The target is a glutaredoxin family protein from Actinomycetes.

Target sequence: MTTVTLIGKPGCHLCEDARAVVDAVLAEFPGVGMLERSILDDPALHERYWDEIPVVMIDDAVHTIYRVDADRLRAALAAAQA

Starting antibody Fv, numbered sequentially along each chain: VH: QVQLQESGPGLVAPSQSLSITCTVSGFSLTEQDVNWVRQPPGKGLEWLGMISALGLTAYNSALKSRLSISKDNSKSQVFLKMNSLHTDDTARYYCARQDDGAVAYWGQGTTVTVSS VL: DIVLTQSPASLSASVGETVTITCRASGNVLGKLAWYQQKQGKSPQLLVYYAERLKDGVPSRFSGSGSGTQYSLKINSLQPDDFGSYYCQHSRNKKSTFGGGTKLEIK

Backbone model:
């Protein structure tokens, strides 16, 4: 099952923007899972991504950082499920 | 109310070390990043370094060999240490909280003069 | 380290005018660029972050734009309270740098 992971933290305004875009796109892909992670709860994520949030991953690969383009995410998910 | 307040020595001799304490309130150091910035008299802002919520540090490359940033989460304090002072290190020193990749909350700053 | 070059270094303008201050980065900062206002004797105040997002409470006559290595701060219809110094700042790759500043004075 394809999974989208959003890595961020509480109080991050760009993370909220990214979540809104991800949620809207995932409504079109009911077979795709969604996970959220905070860099405050995971030292490895913090060390890796502290200055790059929000990070959107598709499975184990980084899709984008900072901003999410809905068309790019939609295309990547369609390709992952093909 | 988010507040940051710097406390430093005021006057320091060249070749000695500078220690400044930033005391914060209204937020937890376990959740927010803190930056150090200085401003020489009549000049612009210079980023010195930062310490992240979980304790990772980064420094201005030109100053890295002389700088150390640490914190005590339980005391709500962040510490800046700078060794081998020069008169060019005379400046107003700020601590500031970083939100969303930018420095949103600033202390009032403390002036440090390096003079014989 | 990425160097930020602000221009102009100083600028005189009248109340009611529109001004633009630019910030050029020596490398791509991916929009992770902020703008600050500093009044004489005061701490800097954040105006814009992520290139274009206004901090809450900042008047809408301020706007930021740009991408890659080229960024601008525009101030429409200058007010007396807008005179002071302005700095850009990037925070990419765990480090930060400020631009050299722009001093905005009343004409």
């Amino acid at each position: 099952m394809t999974t989208v992971t959003l890595i961020g933290k509480p109080g991050c305004h760009l993370c909220e923007d990214a979540r809104a875009v991800v949620d809207a796109v995932l409504a079109e892909f009911p077979g795709v899972g969604m996970l959220e992670r905070s860099i405050l709860d995971d030292p490895a994520l913090h060390e890796r991504y502290w200055d790059e949030i929000p990070v959107v991953m598709i499975d184990d690969a980084v899709h984008t950082i900072y901003r999410v383009d809905a068309d790019r995410l939609r295309a990547a998910l369609a390709a992952a499920q093909a | 109310q988010v507040q940051l307040q710097e406390s430093g020595p005021g006057l320091v001799a060249p070749s000695q070390s500078l220690s400044i304490t930033c005391t914060v309130s209204g937020f937890s150091l376990t959740e927010q990043d803190v930056n150090w910035v200085r401003q020489p008299p009549g000049k612009g802002l210079e980023w010195l370094g930062m310490i992240s919520a979980l304790g990772l540090t980064a420094y201005n490359s030109a100053l890295k060999s002389r700088l150390s940033i640490s914190k005590d989460n339980s005391k709500s304090q962040v510490f800046l240490k700078m060794n081998s002072l020069h008169t060019d290190d005379t400046a107003r020193y700020y601590c500031a909280r970083q939100d969303d990749g930018a420095v949103a909350y600033w202390g009032q700053g403390t002036t440090v003069t390096v003079s014989s | 380290d990425i160097v930020l070059t602000q221009s102009p270094a100083s600028l005189s303008a009248s109340v009611g005018e529109t001004v633009t201050i630019t910030c050029r980065a020596s490398g791509n900062v991916l929009g992770k660029l902020a703008w600050y206002q500093q009044k004489q004797g005061k701490s800097p105040q954040l105006l814009v972050y992520y290139a274009e997002r206004l901090k809450d409470g900042v008047p809408s006559r301020f706007s930021g734009s740009g991408s890659g290595t080229q960024y601008s701060l525009k101030i429409n219809s200058l007010q007396p309270d807008d005179f002071g110094s302005y700095y850009c700042q990037h925070s990419r790759n765990k480090k930060s740098t400020f631009g050299g500043g722009t001093k905005l004075e009343i004409k």

All structures and binding effects here are computed predictions, not measurements.

## Light-chain Lys32

Light-chain Lys32, in CDR-L1, touches target Tyr66 and hydrogen-bonds to the backbone of target Asp51. Would methionine in its place be a predicted upgrade?

Yes, and it becomes the running best. Methionine loses the hydrogen bond but keeps Tyr66, probably suiting that ring better without a charge. Heavy-chain Glu31 and Asp100 also gain contacts with target Lys9 and Leu14, respectively.

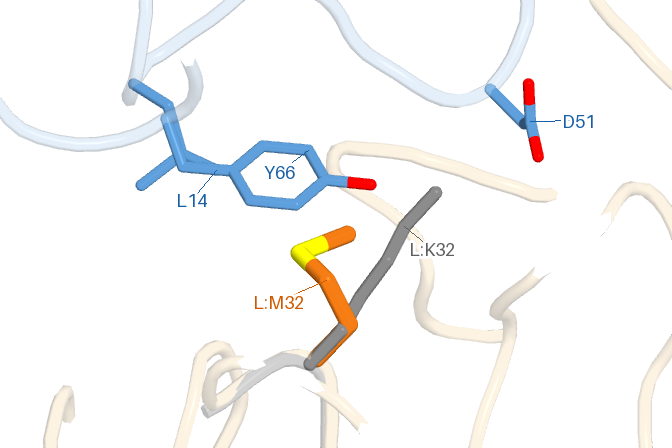
Methionine (orange) in place of light-chain Lys32 (gray), with target Leu14, Asp51 and Tyr66 (blue). These views use one predicted model apiece and draw its polar contacts as dashes; some don't hold up in repeat predictions, and the text doesn't count them.

## Light-chain Met32

Met32 rests against target Tyr66. Is tryptophan in its place predicted to bind better or worse?

Far worse. Tryptophan reaches target Leu14 and hydrogen-bonds to Tyr66, but light-chain Arg92 loses Tyr66 and heavy-chain Glu31 loses target Lys9. The bulky ring may crowd the site.

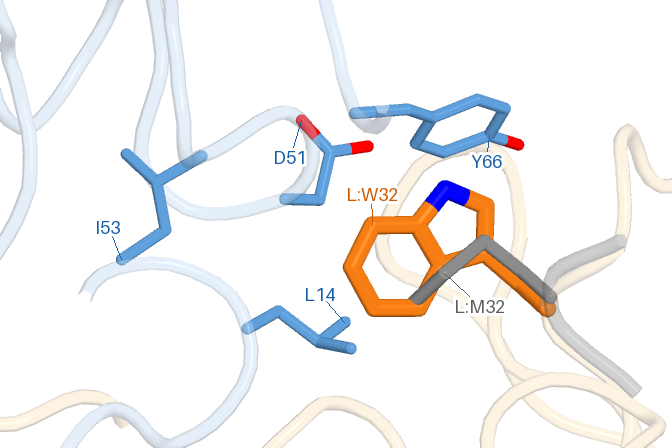
Tryptophan in place of light-chain Met32, with target Leu14, Asp51, Ile53 and Tyr66.

## Heavy-chain Ser52

Heavy-chain Ser52, in CDR-H2, hydrogen-bonds to target His46 and touches target Trp50. How does threonine in its place rate?

Beneficial, the prediction says, and it is carried forward. Threonine keeps those contacts and also packs against His46, probably through its extra methyl group.

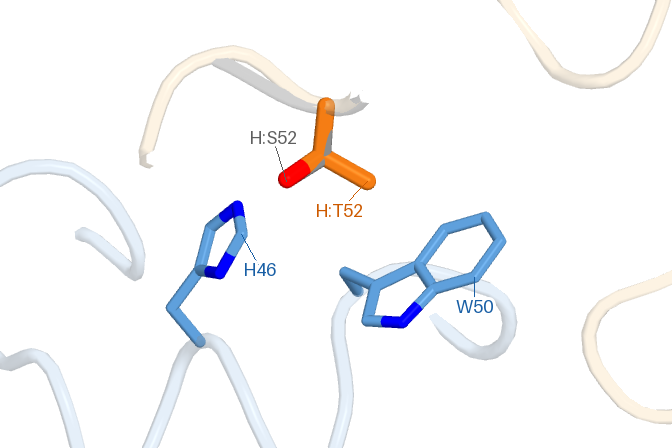
Threonine in place of heavy-chain Ser52, with target His46 and Trp50.

## Heavy-chain Asp100

Heavy-chain Asp100, in CDR-H3, sits against target His13 and Leu14, hydrogen-bonding to their backbone and to the histidine side chain. Would arginine in its place be an upgrade?

No, a large predicted downgrade. Arginine only leans on His13, and the hydrogen bonds vanish. Backbone NH groups at the start of this target helix probably need an acceptor, which arginine's side chain cannot supply.

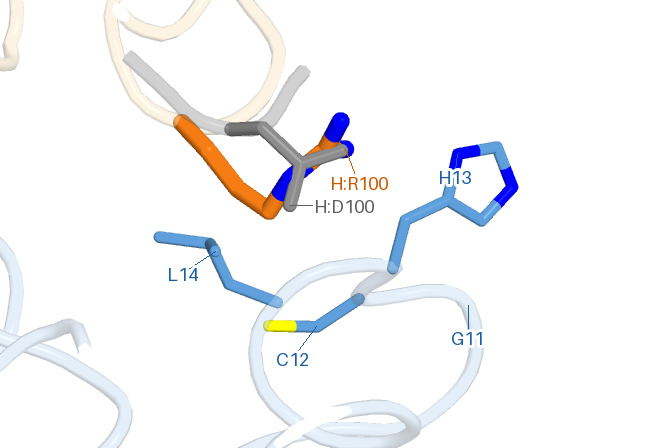
Arginine in place of heavy-chain Asp100, with target Gly11, Cys12, His13 and Leu14.

## Heavy-chain Leu54

Heavy-chain Leu54, in CDR-H2, lies against target Leu40 and His46. With asparagine in its place, does predicted binding improve or drop?

It drops. Asparagine keeps His46 but loses Leu40, suggesting that this patch prefers a nonpolar partner.

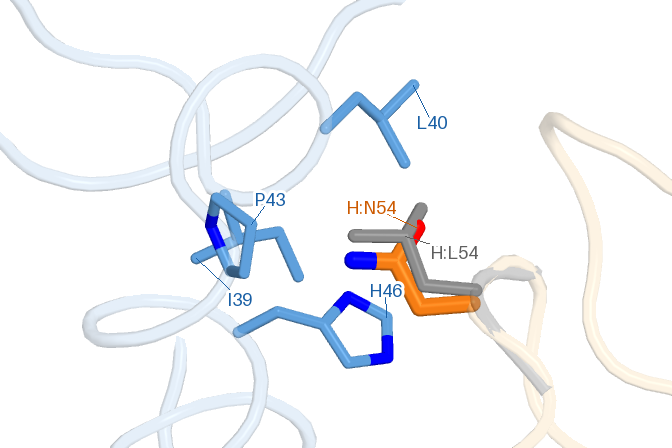
Asparagine in place of heavy-chain Leu54, with target Ile39, Leu40, Pro43 and His46.

## Heavy-chain Glu31

Heavy-chain Glu31, in CDR-H1, touches target Leu40 and hydrogen-bonds through its own backbone to target Lys9. How does serine in its place rate?

Neutral, by prediction, so glutamate stays. Serine keeps the backbone bond, and the lost Leu40 contact seems dispensable here.

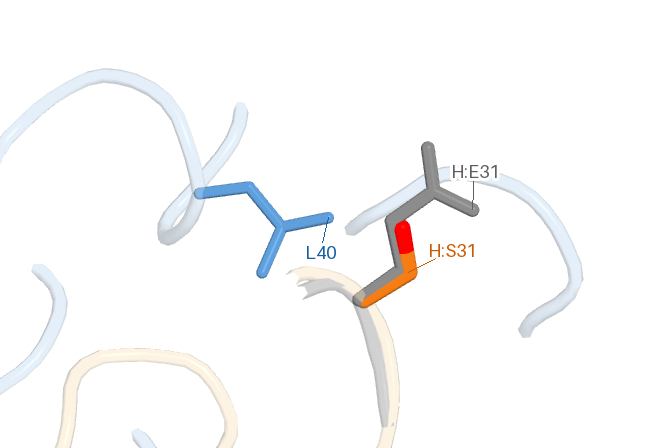
Serine in place of heavy-chain Glu31, with target Leu40.

## Light-chain Ser91

Light-chain Ser91, in CDR-L3, only grazes target Asp51. Suppose glutamine takes its place: is that an upgrade?

No, a predicted wash, and serine stays. Glutamine brushes target Trp50 and Tyr66, apparently too lightly to matter.

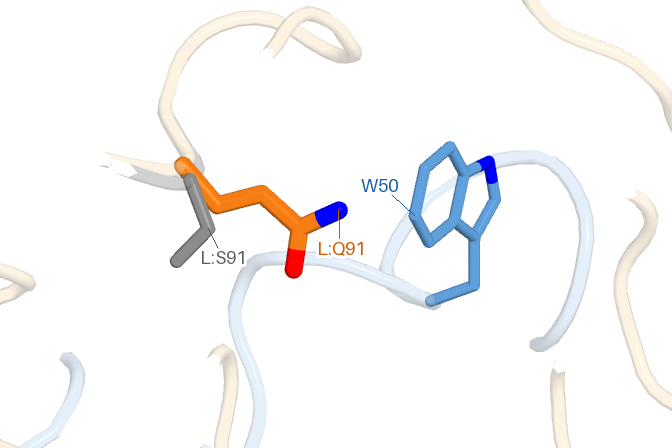
Glutamine in place of light-chain Ser91, with target Trp50.

## Heavy-chain Asp33 and Val103, light-chain Lys94

This variant has asparagine in place of heavy-chain Asp33, leucine in place of heavy-chain Val103 and arginine in place of light-chain Lys94. Asp33 skims target Trp50, and Val103 has no lasting target contact. Lys94 lies against target Trp50 and Asp51, holding the latter by a salt bridge and its own backbone. Is predicted binding better or worse?

Better, and all three mutations are kept. Arg94 retains lysine's contacts and adds hydrogen bonds to the backbone of target Glu47 and Arg48, while light-chain Asn93 loses its backbone bond to Asp51. The heavy-chain replacements make no new contacts. This variant alone cannot assign the credit.

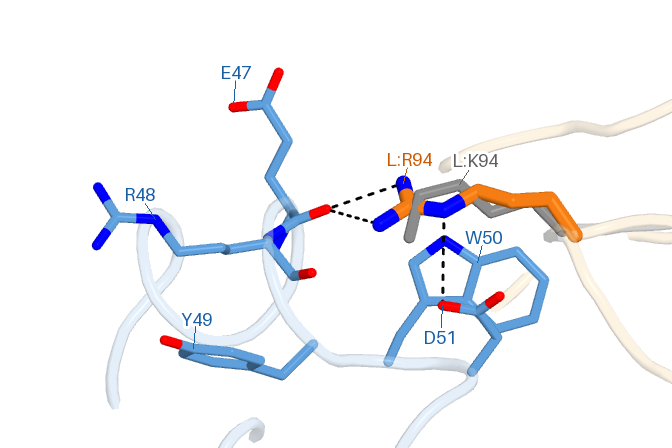
Arginine in place of light-chain Lys94, with target Glu47, Arg48, Tyr49, Trp50 and Asp51.

## Light-chain Arg94

Arg94 contacts target Glu47, Arg48, Trp50 and Asp51. How does restoring lysine in its place rate?

Neutral in the prediction, so arginine stays. The Glu47 and Arg48 bonds go, heavy-chain Leu54 loses target Leu40, and light-chain Asn93 regains its bond to Asp51. The previous gain therefore probably involves heavy-chain Asn33, Leu103 or both, though their contacts do not explain it.

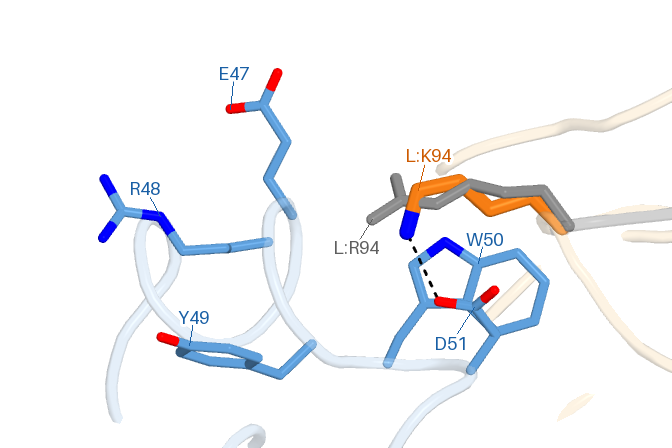
Lysine in place of light-chain Arg94, with target Glu47, Arg48, Tyr49, Trp50 and Asp51.

## Light-chain Arg92

Light-chain Arg92, in CDR-L3, forms a salt bridge with target Glu52 and both packs against and hydrogen-bonds to target Tyr66. Would lysine in its place be an upgrade?

No, the prediction hardly moves, and arginine stays. Lysine keeps only the Tyr66 packing, so the polar links seem to add little.

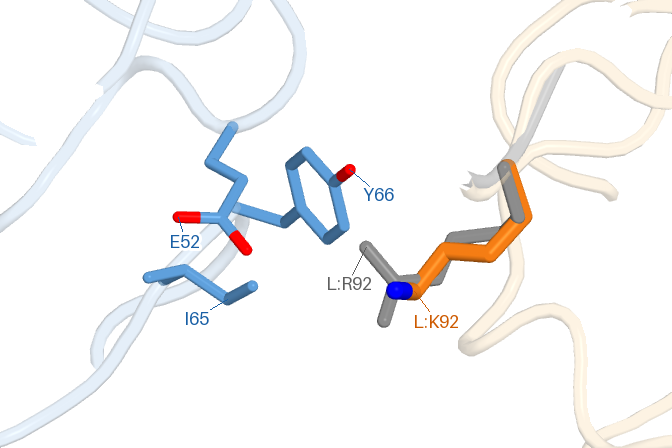
Lysine in place of light-chain Arg92, with target Glu52, Ile65 and Tyr66.

## Heavy-chain Gln32, light-chain Met32 and Asn93

Heavy-chain Gln32 hydrogen-bonds to target Lys9, light-chain Met32 touches target Tyr66, and light-chain Asn93 grazes target Asp51. With tyrosine, tryptophan and histidine in their respective places, is predicted binding better or worse?

Worse. Tyrosine loses the Lys9 bond, histidine still only grazes Asp51, and tryptophan adds target Leu14 while light-chain Arg92 loses its polar links. Tryptophan is a suspect, having hurt alone, but the others may contribute.

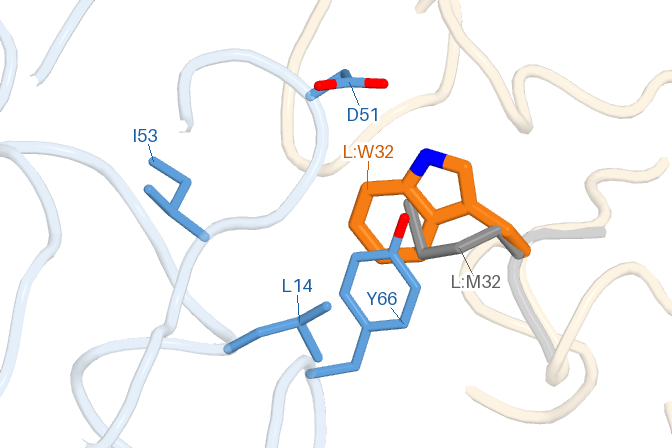
Tryptophan in place of light-chain Met32, with target Leu14, Asp51, Ile53 and Tyr66.

## Heavy-chain Asp100 again

Asp100 hydrogen-bonds to target His13 and Leu14. How does proline in its place rate?

Very harmful, by prediction. Proline touches target Cys12 and Ile53 instead. Like arginine, it has no side-chain acceptor, so the lost hydrogen bonds are again the likely cause.

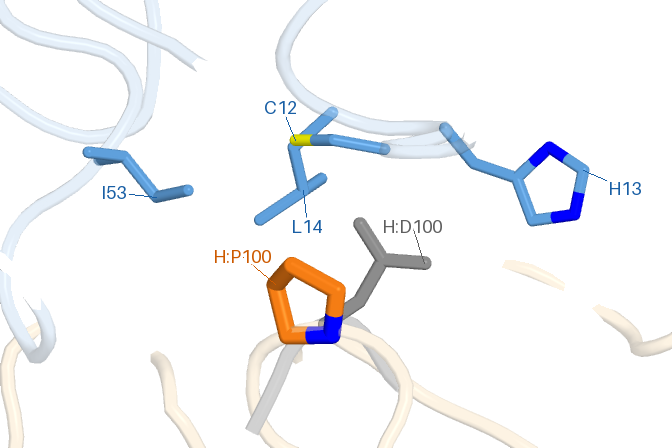
Proline in place of heavy-chain Asp100, with target Cys12, His13, Leu14 and Ile53.

## Light-chain Arg53

Light-chain Arg53, in CDR-L2, forms a salt bridge with target Asp17. Would tyrosine in its place be an upgrade?

No, a predicted wash, so arginine stays. Tyrosine settles against target Leu14 instead. Either that compensates or the bridge is worth little.

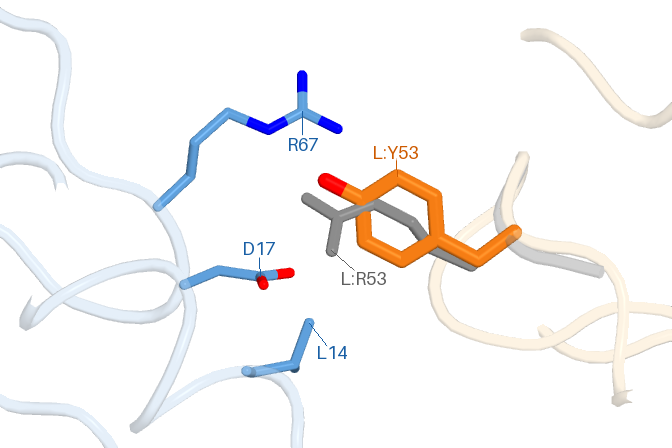
Tyrosine in place of light-chain Arg53, with target Leu14, Asp17 and Arg67.

## Heavy-chain Leu56 and Asp100, light-chain Arg53

Heavy-chain Leu56 touches target His46 and Glu47, heavy-chain Asp100 holds target His13 and Leu14, and light-chain Arg53 pairs with target Asp17. With tyrosine, phenylalanine and threonine in their respective places, does predicted binding improve or drop?

It drops sharply, and the modelled complex is too uncertain to read contacts from. Losing Asp100 is a plausible cause, but these mutations cannot be separated.

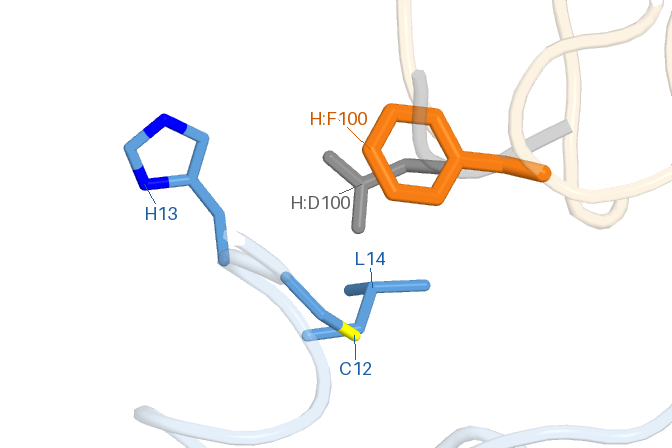
Phenylalanine in place of heavy-chain Asp100, with target Cys12, His13 and Leu14.

## Light-chain Leu30

Light-chain Leu30, in CDR-L1, rests on target Tyr66. How does phenylalanine in its place rate?

Neutral, as computed, and leucine stays. The ring only skims Tyr66, so close packing from this position seems optional.

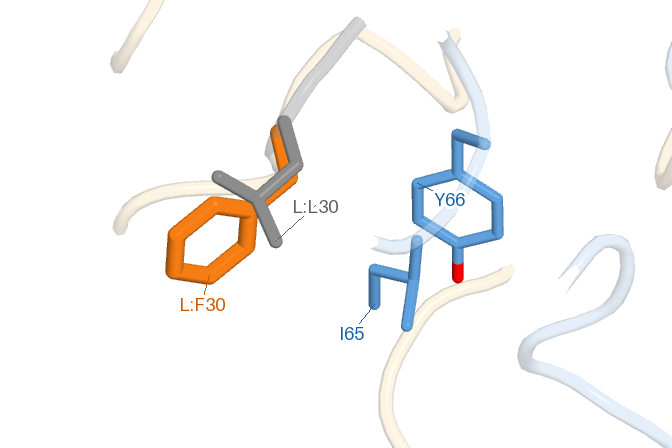
Phenylalanine in place of light-chain Leu30, with target Ile65 and Tyr66.

## Light-chain Arg53 again

Arg53 still pairs with target Asp17. Would glutamine in its place be an upgrade?

No, another predicted wash, and arginine remains. Glutamine loses the bridge and merely brushes target Arg67. With so little to compensate, the bridge itself looks dispensable.

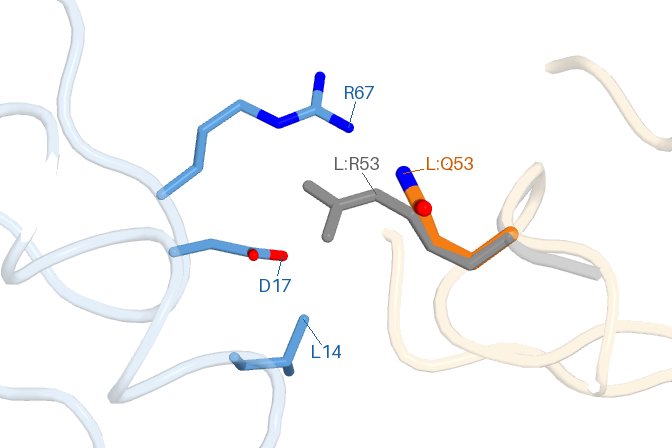
Glutamine in place of light-chain Arg53, with target Leu14, Asp17 and Arg67.

## Heavy-chain Asp100, light-chain Tyr49 and Tyr50

Heavy-chain Asp100 holds target His13 and Leu14, which light-chain framework residue Tyr49 grazes. Light-chain Tyr50 lies against target Leu14, Tyr66 and Arg67. With glutamate, serine and arginine in their respective places, is predicted binding better or worse?

Worse. Glutamate keeps the bonds to the target backbone but not to the His13 side chain, and serine makes no lasting contact. Arg50 gains a backbone bond to Arg67 but loses Tyr66 and brings like charges together. Light-chain Arg53 and Arg92 also lose their salt bridges. Repulsion may contribute, though no single mutation can be blamed.

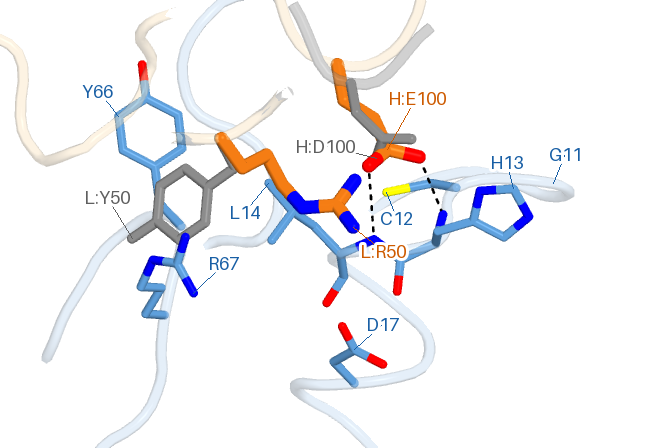
Glutamate in place of heavy-chain Asp100 and arginine in place of light-chain Tyr50, with target Gly11, Cys12, His13, Leu14, Asp17, Tyr66 and Arg67.

## The overall best

The best design carries heavy-chain Asn33, Thr52 and Leu103 with light-chain Met32 and Arg94. It is predicted to bind far better than the start, with a confidently modelled interface.

Final sequence: VH: QVQLQESGPGLVAPSQSLSITCTVSGFSLTEQNVNWVRQPPGKGLEWLGMITALGLTAYNSALKSRLSISKDNSKSQVFLKMNSLHTDDTARYYCARQDDGALAYWGQGTTVTVSS VL: DIVLTQSPASLSASVGETVTITCRASGNVLGMLAWYQQKQGKSPQLLVYYAERLKDGVPSRFSGSGSGTQYSLKINSLQPDDFGSYYCQHSRNRKSTFGGGTKLEIK

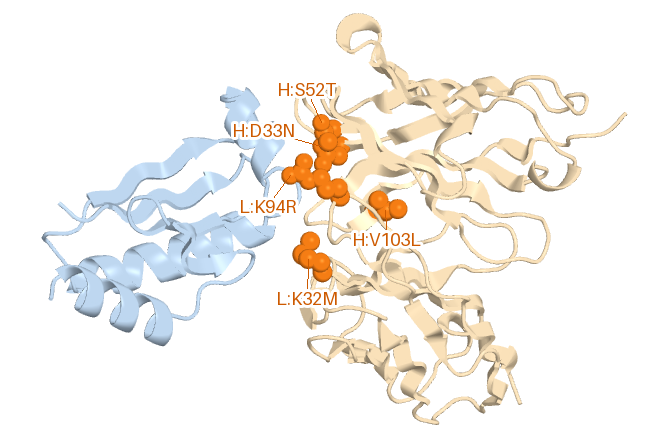
The final complex, with the target pale blue, the binder pale orange and side chains that differ from the start as orange spheres.

## What this target wants

The predictions most strongly favor aspartate at heavy-chain 100, accepting hydrogen bonds from target His13 and Leu14. Around target Leu40, His46 and Trp50, they favor threonine at heavy-chain 52 and nonpolar leucine at 54. Target Tyr66 suits flexible, uncharged methionine at light-chain 32, while either arginine or lysine serves at light-chain 94, facing target Asp51. Heavy-chain Asn33 and Leu103 are worth keeping together, although their role is unexplained.

Heavy-chain 31 and light-chain 30, 53, 91 and 92 tolerate the single mutations tried. The predictions argue against removing the acceptor at heavy-chain 100, putting polar asparagine at heavy-chain 54 or bulky tryptophan at light-chain 32 and, less certainly, placing positive charge beside target Arg67.